A minibinder against bacterial thioredoxin

The binder covers a surface of bacterial thioredoxin made mostly of loops, around the tryptophan next to the redox-active cysteine pair. Nonpolar side chains and exposed backbone make up much of this patch, with charged residues at its edges.

Target sequence: MAVQHINDDEYDKLVKEGKPLVVDFWAPWCGPCRMIGPIFEEISNTLGDKVTFAKINVDENQKAASQNGVTSIPSIIFFKDGKRIDTLIGAVPKPMLEQKIKAVFAIQ

Starting binder, 76 residues: DNYSDEELEIIFVIMMELLMEQEKQPAMSIPPGRFFLSLLKRNKRRMRKLFRKYKKRLEKMGGEDFLNYVEDLLFN

This is the structural model for those sequences.
Amino acid sequence: MAVQHINDDEYDKLVKEGKPLVVDFWAPWCGPCRMIGPIFEEISNTLGDKVTFAKINVDENQKAASQNGVTSIPSIIFFKDGKRIDTLIGAVPKPMLEQKIKAVFAIQ
Amino acid sequence: DNYSDEELEIIFVIMMELLMEQEKQPAMSIPPGRFFLSLLKRNKRRMRKLFRKYKKRLEKMGGEDFLNYVEDLLFN
Repeated sequence: MAVQHINDDEYDKLVKEGKPLVVDFWAPWCGPCRMIGPIFEEISNTLGDKVTFAKINVDENQKAASQNGVTSIPSIIFFKDGKRIDTLIGAVPKPMLEQKIKAVFAIQ
Repeated sequence: DNYSDEELEIIFVIMMELLMEQEKQPAMSIPPGRFFLSLLKRNKRRMRKLFRKYKKRLEKMGGEDFLNYVEDLLFN
């Protein structure tokens, strides 16, 4: 269950599918974004069968970021049933991110 | 349009310090990073000179991930 690296069109498709989805909005020059990347990947290895994990580079893909009002990065946005249901801004420790993902999607 | 050598130097120092300091926080603002990276790419030759001039001073600030990213962008 690898983290999907997506563009704006793929973002729209994934949101429209309606399944639990968590998206990491990031850029290569952003140090905190690079810190969260490995953590995001590690969590996807344990929760990727229940939640779709994706990351989108905001410098190359500006539509999804604009639609969601993303002005700072990393921003981790949670979707289900075609709707944004929560947002987490900034790098956080792995236990905190994992618990947030479980809580948002009611995963034991 | 075009920036003078003096203007680029001022921008380089201010933006490097700003972005390296922002890097110490959990999140960084998109517009400053996007703007500066674009400017670096468009002015690589002149920015290489400025990077070499200020590298030792900037290394003392911390925030080395951004400094290393800029070095890689300019010289690779």

Binder M28, L37, F66 and Y69 gather around target W29, while binder P26, M28 and I30 make main-chain hydrogen bonds with target A91, I73 and T71, respectively. Both chains have an R34: the target's starts out in a salt bridge with binder E23, and the binder's pairs with target D59.

All structures and binding changes here are predicted, not measured. Each variant mutates the working design, meaning the best binder so far, and is compared with it.

The first variant is Q25->E + F66->G. Q25, in helix 1, only grazes target P32, while F66, in helix 4, rests against target W29. The pair is predicted to reduce affinity sharply and is dropped. The binder can no longer be placed reliably on the target. Losing the ring and putting glycine in a helix could both hurt, but neither mutation is tested alone.

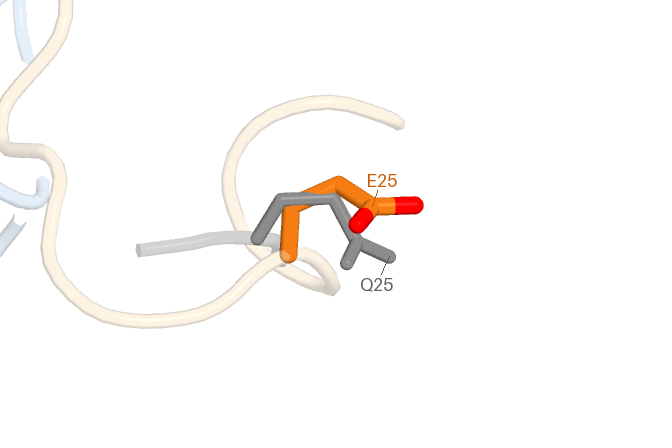
Q25->E is overlaid on the earlier pose, with the old side chain gray and the new one orange; target residues, blue in close-ups, are too distant to appear here. Throughout, dashed lines are the polar contacts of just the one model drawn; some don't hold up in repeat predictions, and the text doesn't count them.

M28->D changes a loop residue that lies against target W29, C30 and P32 and bonds to the backbone of I73. With it, the binder likely ranks far below the working design in predicted binding. No dependable binding geometry emerges, probably because a short, charged side chain is costly to bury against this nonpolar surface.

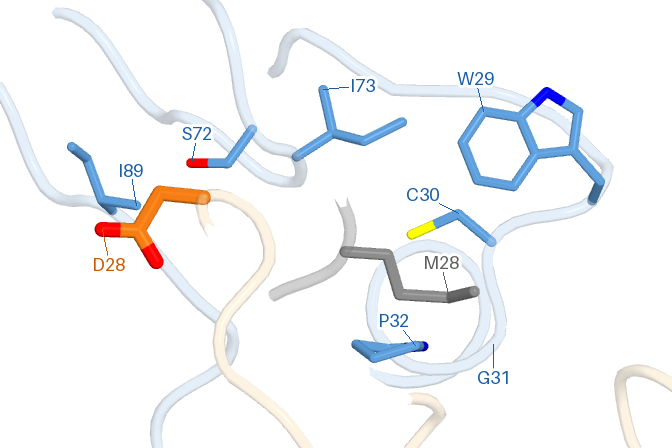
M28->D is overlaid on the earlier pose near target W29, C30, P32 and I73.

F66->Y adds a hydroxyl to the ring that meets target W29. This variant is expected to bind much less strongly. Its placement is uncertain, so there are no contacts to explain the loss, though the site may lack room for the hydroxyl.

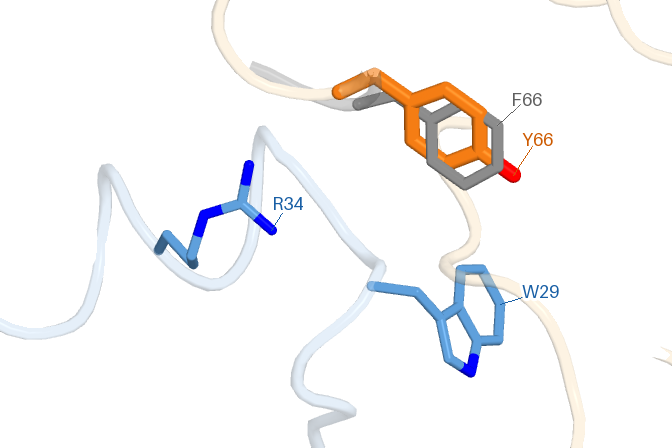
F66->Y is overlaid on the earlier pose beside target W29 and R34.

M28->Q + P31->F replaces the methionine lying on target W29, C30 and P32, along with a helix 2 proline that brushes target T71. Together they may leave the binder about as potent as the working design in modelled binding, and they are not kept. Q28 preserves the methionine's contacts and adds a hydrogen bond to the backbone of target G31, while F31 finds no lasting partner. A neutral, flexible chain of similar length apparently can stand in for methionine.

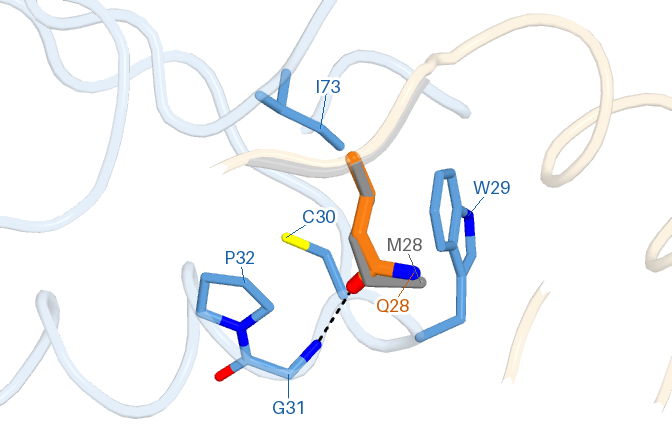
M28->Q is shown with target W29, C30, G31, P32 and I73.

F66->H puts a smaller, more polar ring in place of the phenyl on target W29. Versus the working design, it is predicted to be much the weaker binder. Again the complex cannot be modelled with confidence, which suggests that aromatic character alone does not satisfy this position.

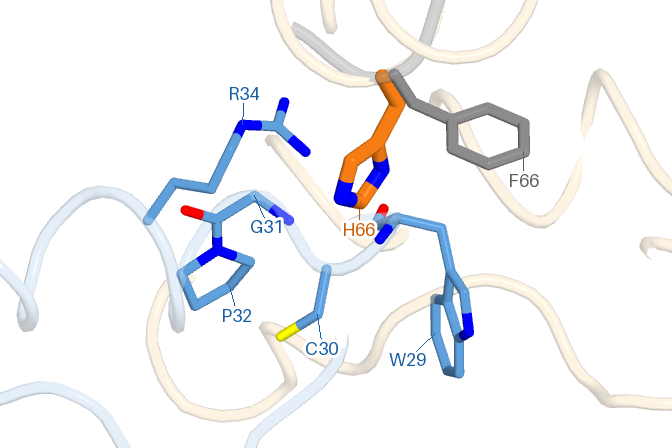
F66->H is overlaid on the earlier pose near target W29, G31 and R34.

Y69->V alters the helix 4 tyrosine that covers target P28 and W29. In the computed complex, this is a strongly affinity-reducing change. The binder has no well-defined placement. Valine probably cannot span that surface, and its branching is also less suited to a helix.

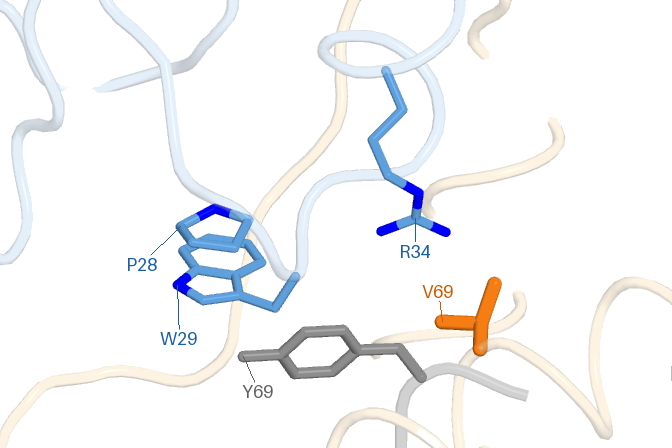
Y69->V is overlaid on the earlier pose with target P28, W29 and R34.

P26->G + D65->L changes the loop and helix 4 together. P26 leans on target G90 and bonds to the backbone of A91, while D65 only skims target G31 and R34. With these mutations, the binder likely ranks far above the working design in predicted binding, and both are carried forward. G26 gives up the G90 contact but keeps the hydrogen bond. L65 settles against target G31 and M35, and binder E23 now reaches target P32. Leucine plausibly extends the nonpolar interface while glycine lets the loop adjust, but their shares cannot be separated.

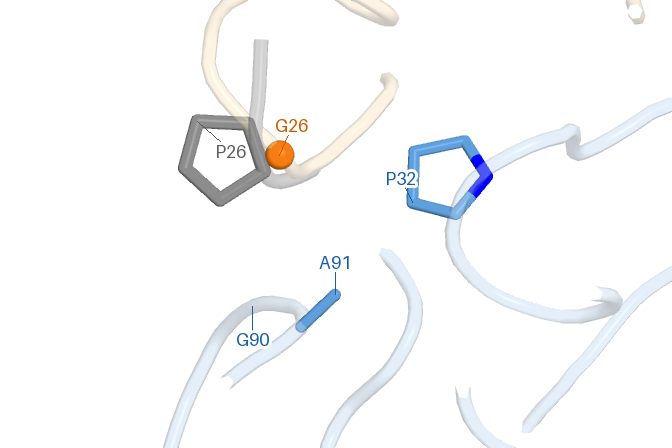
P26->G is shown with target P32, G90 and A91.

R34->F replaces the binder's helix 2 arginine, which hydrogen bonds to the backbone of target V58 and forms a salt bridge with D59. The variant is expected to bind less strongly. Phenylalanine makes only glancing contact with target W29, D59 and Q62, so it seems to offer little in return for the lost polar bonds.

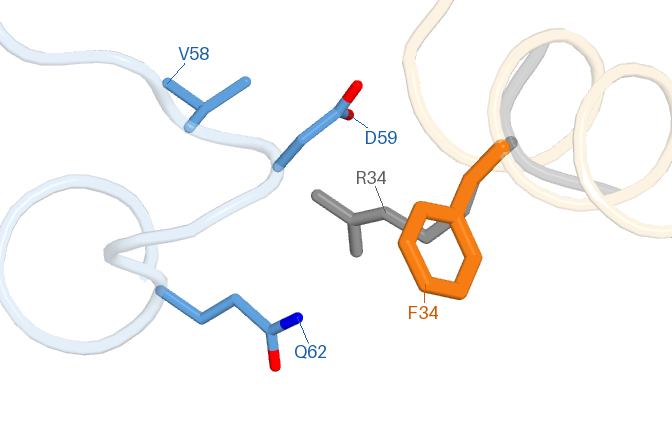
Binder R34->F is shown with target V58, D59 and Q62.

E23->V shortens a helix 1 side chain that lies along target G31 and P32. By prediction, it may make the binder less potent at binding than the working design. Valine keeps only the P32 contact, which suggests that reach matters here.

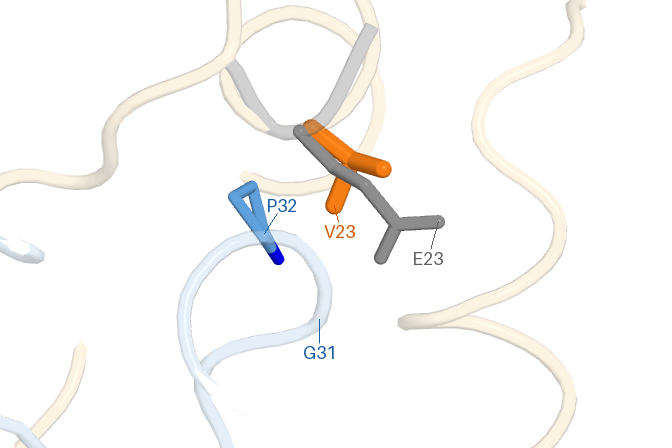
E23->V is shown beside target G31 and P32.

Y69->R exchanges the ring over target P28 and W29 for a long, charged chain. Versus the working design, this is computed to be a far weaker binder. Arginine still meets W29 but loses P28. As with valine, the likely shortcoming is the lack of a broad ring to cover both.

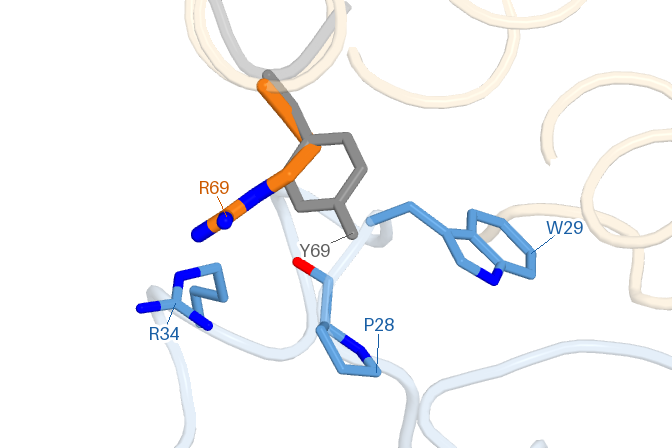
Y69->R is shown with target P28, W29 and R34.

G33->A adds a methyl group in helix 2, where glycine scarcely reaches target W29. It is predicted to enhance affinity and joins the working design. A33 now sits against W29, and binder I30 gains contact with the same tryptophan. The methyl probably fills a small gap, and alanine may also steady the helix.

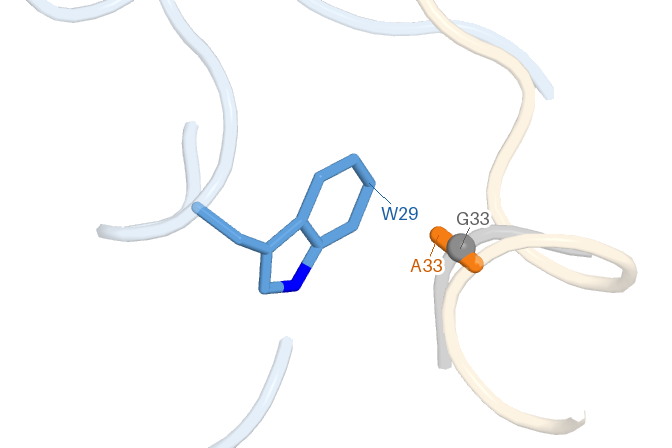
G33->A is shown beside target W29.

E23->V + R34->L replaces the glutamate on target G31 and P32 and the arginine engaging target V58, D59 and, in this design, Q62. With both, the binder likely ranks below the working design in computed binding. V23 again holds only P32, while L34 contacts target W29 instead of the arginine's partners. Extra contact with the tryptophan apparently does not make up for these losses.

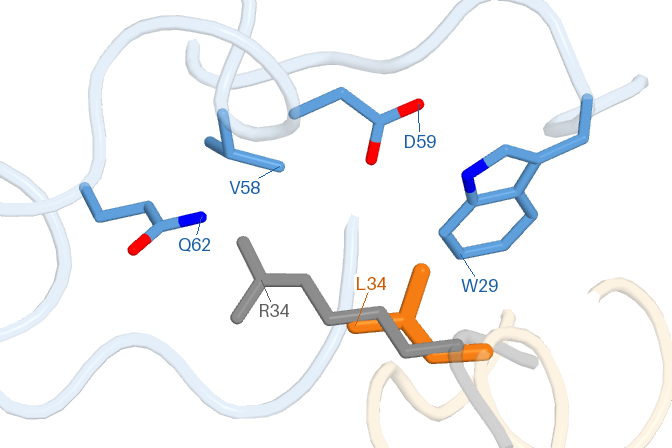
Binder R34->L is shown with target W29, V58, D59 and Q62.

S29->D changes a loop serine in light contact with target W29, T71 and S72. The variant is predicted to bind about as strongly, so serine stays. The aspartate hydrogen bonds to S72, but that may only repay the cost of taking water away from a charged group.

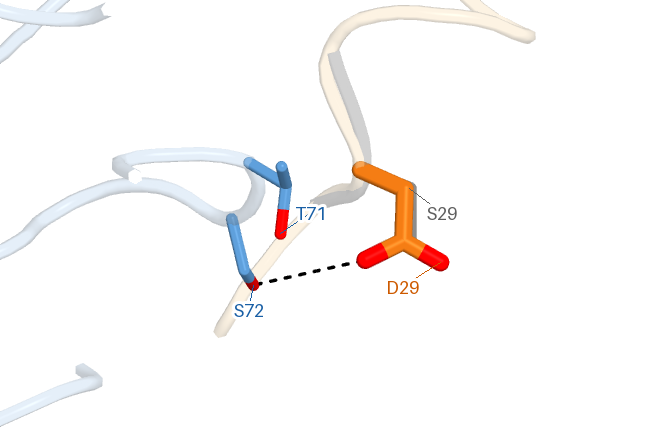
S29->D is shown with target T71 and S72.

M28->F + R34->K alters the methionine on target W29, C30 and P32 and the arginine facing target V58, D59 and Q62. The pair may render the binder much less potent than the working design in predicted binding. F28 retains the methionine's contacts, but K34 makes neither the hydrogen bond nor the salt bridge. Elsewhere, binder E23, I30 and Y69 lose target G31, W29 and P28, respectively. The bulky ring may wedge the interface apart, and lysine seems a poor substitute for arginine's forked tip; either could dominate.

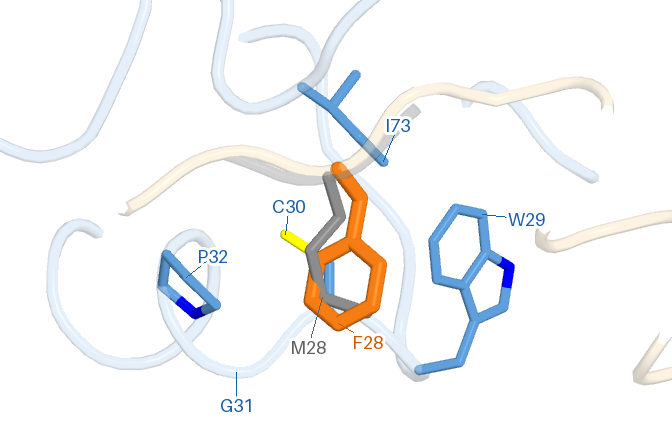
M28->F is shown with target W29, C30, G31, P32 and I73.

E23->D + A33->M shortens the side chain on target G31 and P32 and enlarges the one on target W29. Versus the working design, this is expected to be much the weaker binder. D23 reaches only P32. M33 still touches W29, but binder L37 no longer does, and binder R34 loses its salt bridge to target D59. Methionine may overfill the gap and displace helix 2, although the shorter acid could also contribute.

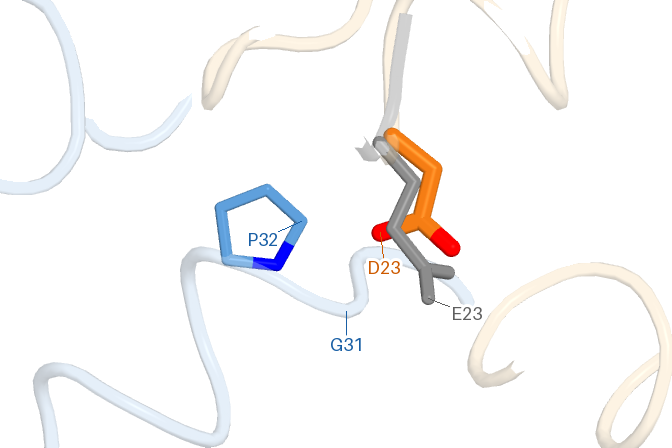
E23->D is shown beside target G31 and P32.

A27->N + I30->A changes a loop alanine that loosely borders target P32, S72 to P74, I89 and G90, and a helix 2 isoleucine nestled among target W29, V70, T71 and I73. The combination is modelled as strongly affinity-reducing. A30 keeps W29 and the main-chain bond to T71 but loses the other packing, and binder R34 lets go of target V58 and Q62. A new hydrogen bond from N27 to target S72 and closer contact between binder P31 and target T71 do not compensate. The space vacated by isoleucine is a plausible cause, though it is not isolated.

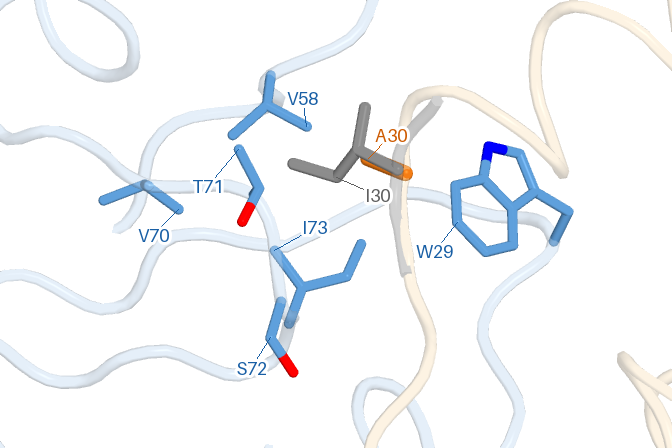
I30->A is shown with target W29, V58, V70, T71, S72 and I73.

L37->M + F66->N changes residues in helices 2 and 4 that both rest on target W29. With these, the binder likely ranks alongside the working design in predicted binding, and neither is adopted. M37 stays on W29, while N66 instead hydrogen bonds to the backbone of target G31. Binder E23 loses target G31, and binder R34 loses target Q62. The contacts do not settle why F66 is replaceable here when it was not earlier. The new bond, M37, or support from binder L65 and A33 could each play a part.

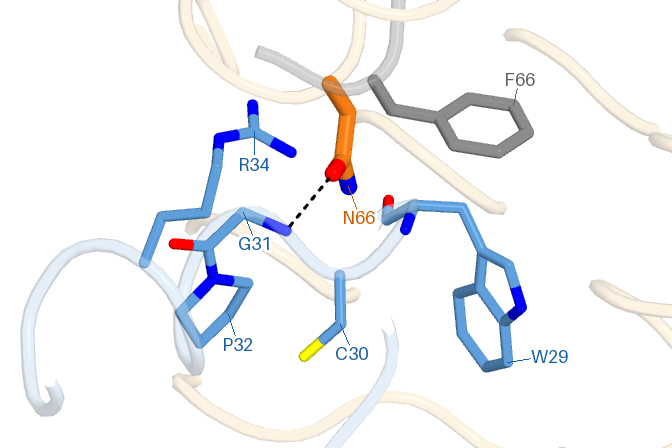
F66->N is shown with target W29, C30, G31, P32 and R34.

The best design overall carries P26->G + G33->A + D65->L. It is predicted to bind far better than the starting binder, and its interface is modelled with confidence.

Final sequence: DNYSDEELEIIFVIMMELLMEQEKQGAMSIPPARFFLSLLKRNKRRMRKLFRKYKKRLEKMGGELFLNYVEDLLFN

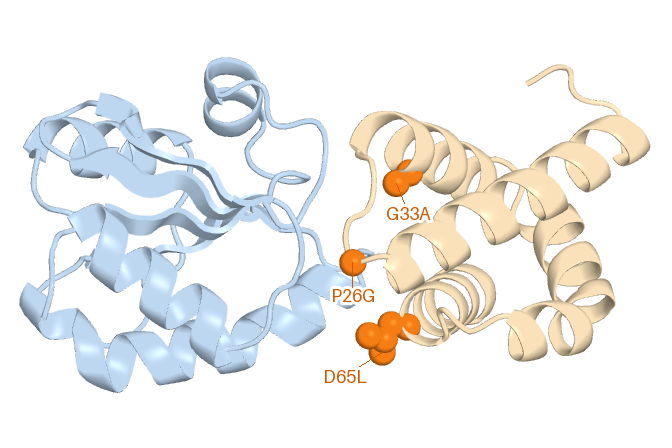
The final complex is shown with the target pale blue, the binder pale orange and the side chains that differ from the start as orange spheres.

The predictions favor a binder that fits closely around target W29 while keeping main-chain hydrogen bonds to target T71, I73 and A91. On the binder, that means tyrosine at 69, a small alanine at 33, a substantial nonpolar residue such as isoleucine at 30, and leucine or perhaps methionine at 37. Position 28 suits a flexible, uncharged chain such as methionine or glutamine. At the edges, the predictions favor arginine at 34 for target V58 and D59, the reach of glutamate at 23, and leucine at 65 against target G31 and M35 together with glycine at 26. Phenylalanine is the safest choice at 66, although asparagine is tolerated in one combination.

They disfavor aspartate at binder position 28, tyrosine or histidine at 66, loss of the ring at 69, a shorter side chain at 23, and nonpolar replacements at 34. Extra bulk at 28 or 33, alanine at 30 and glycine at 66 also look risky, though that evidence comes only from paired mutations. No variant that adds a hydrogen bond improves predicted binding, whereas both improvements add nonpolar contact and keep the main-chain bonds in place.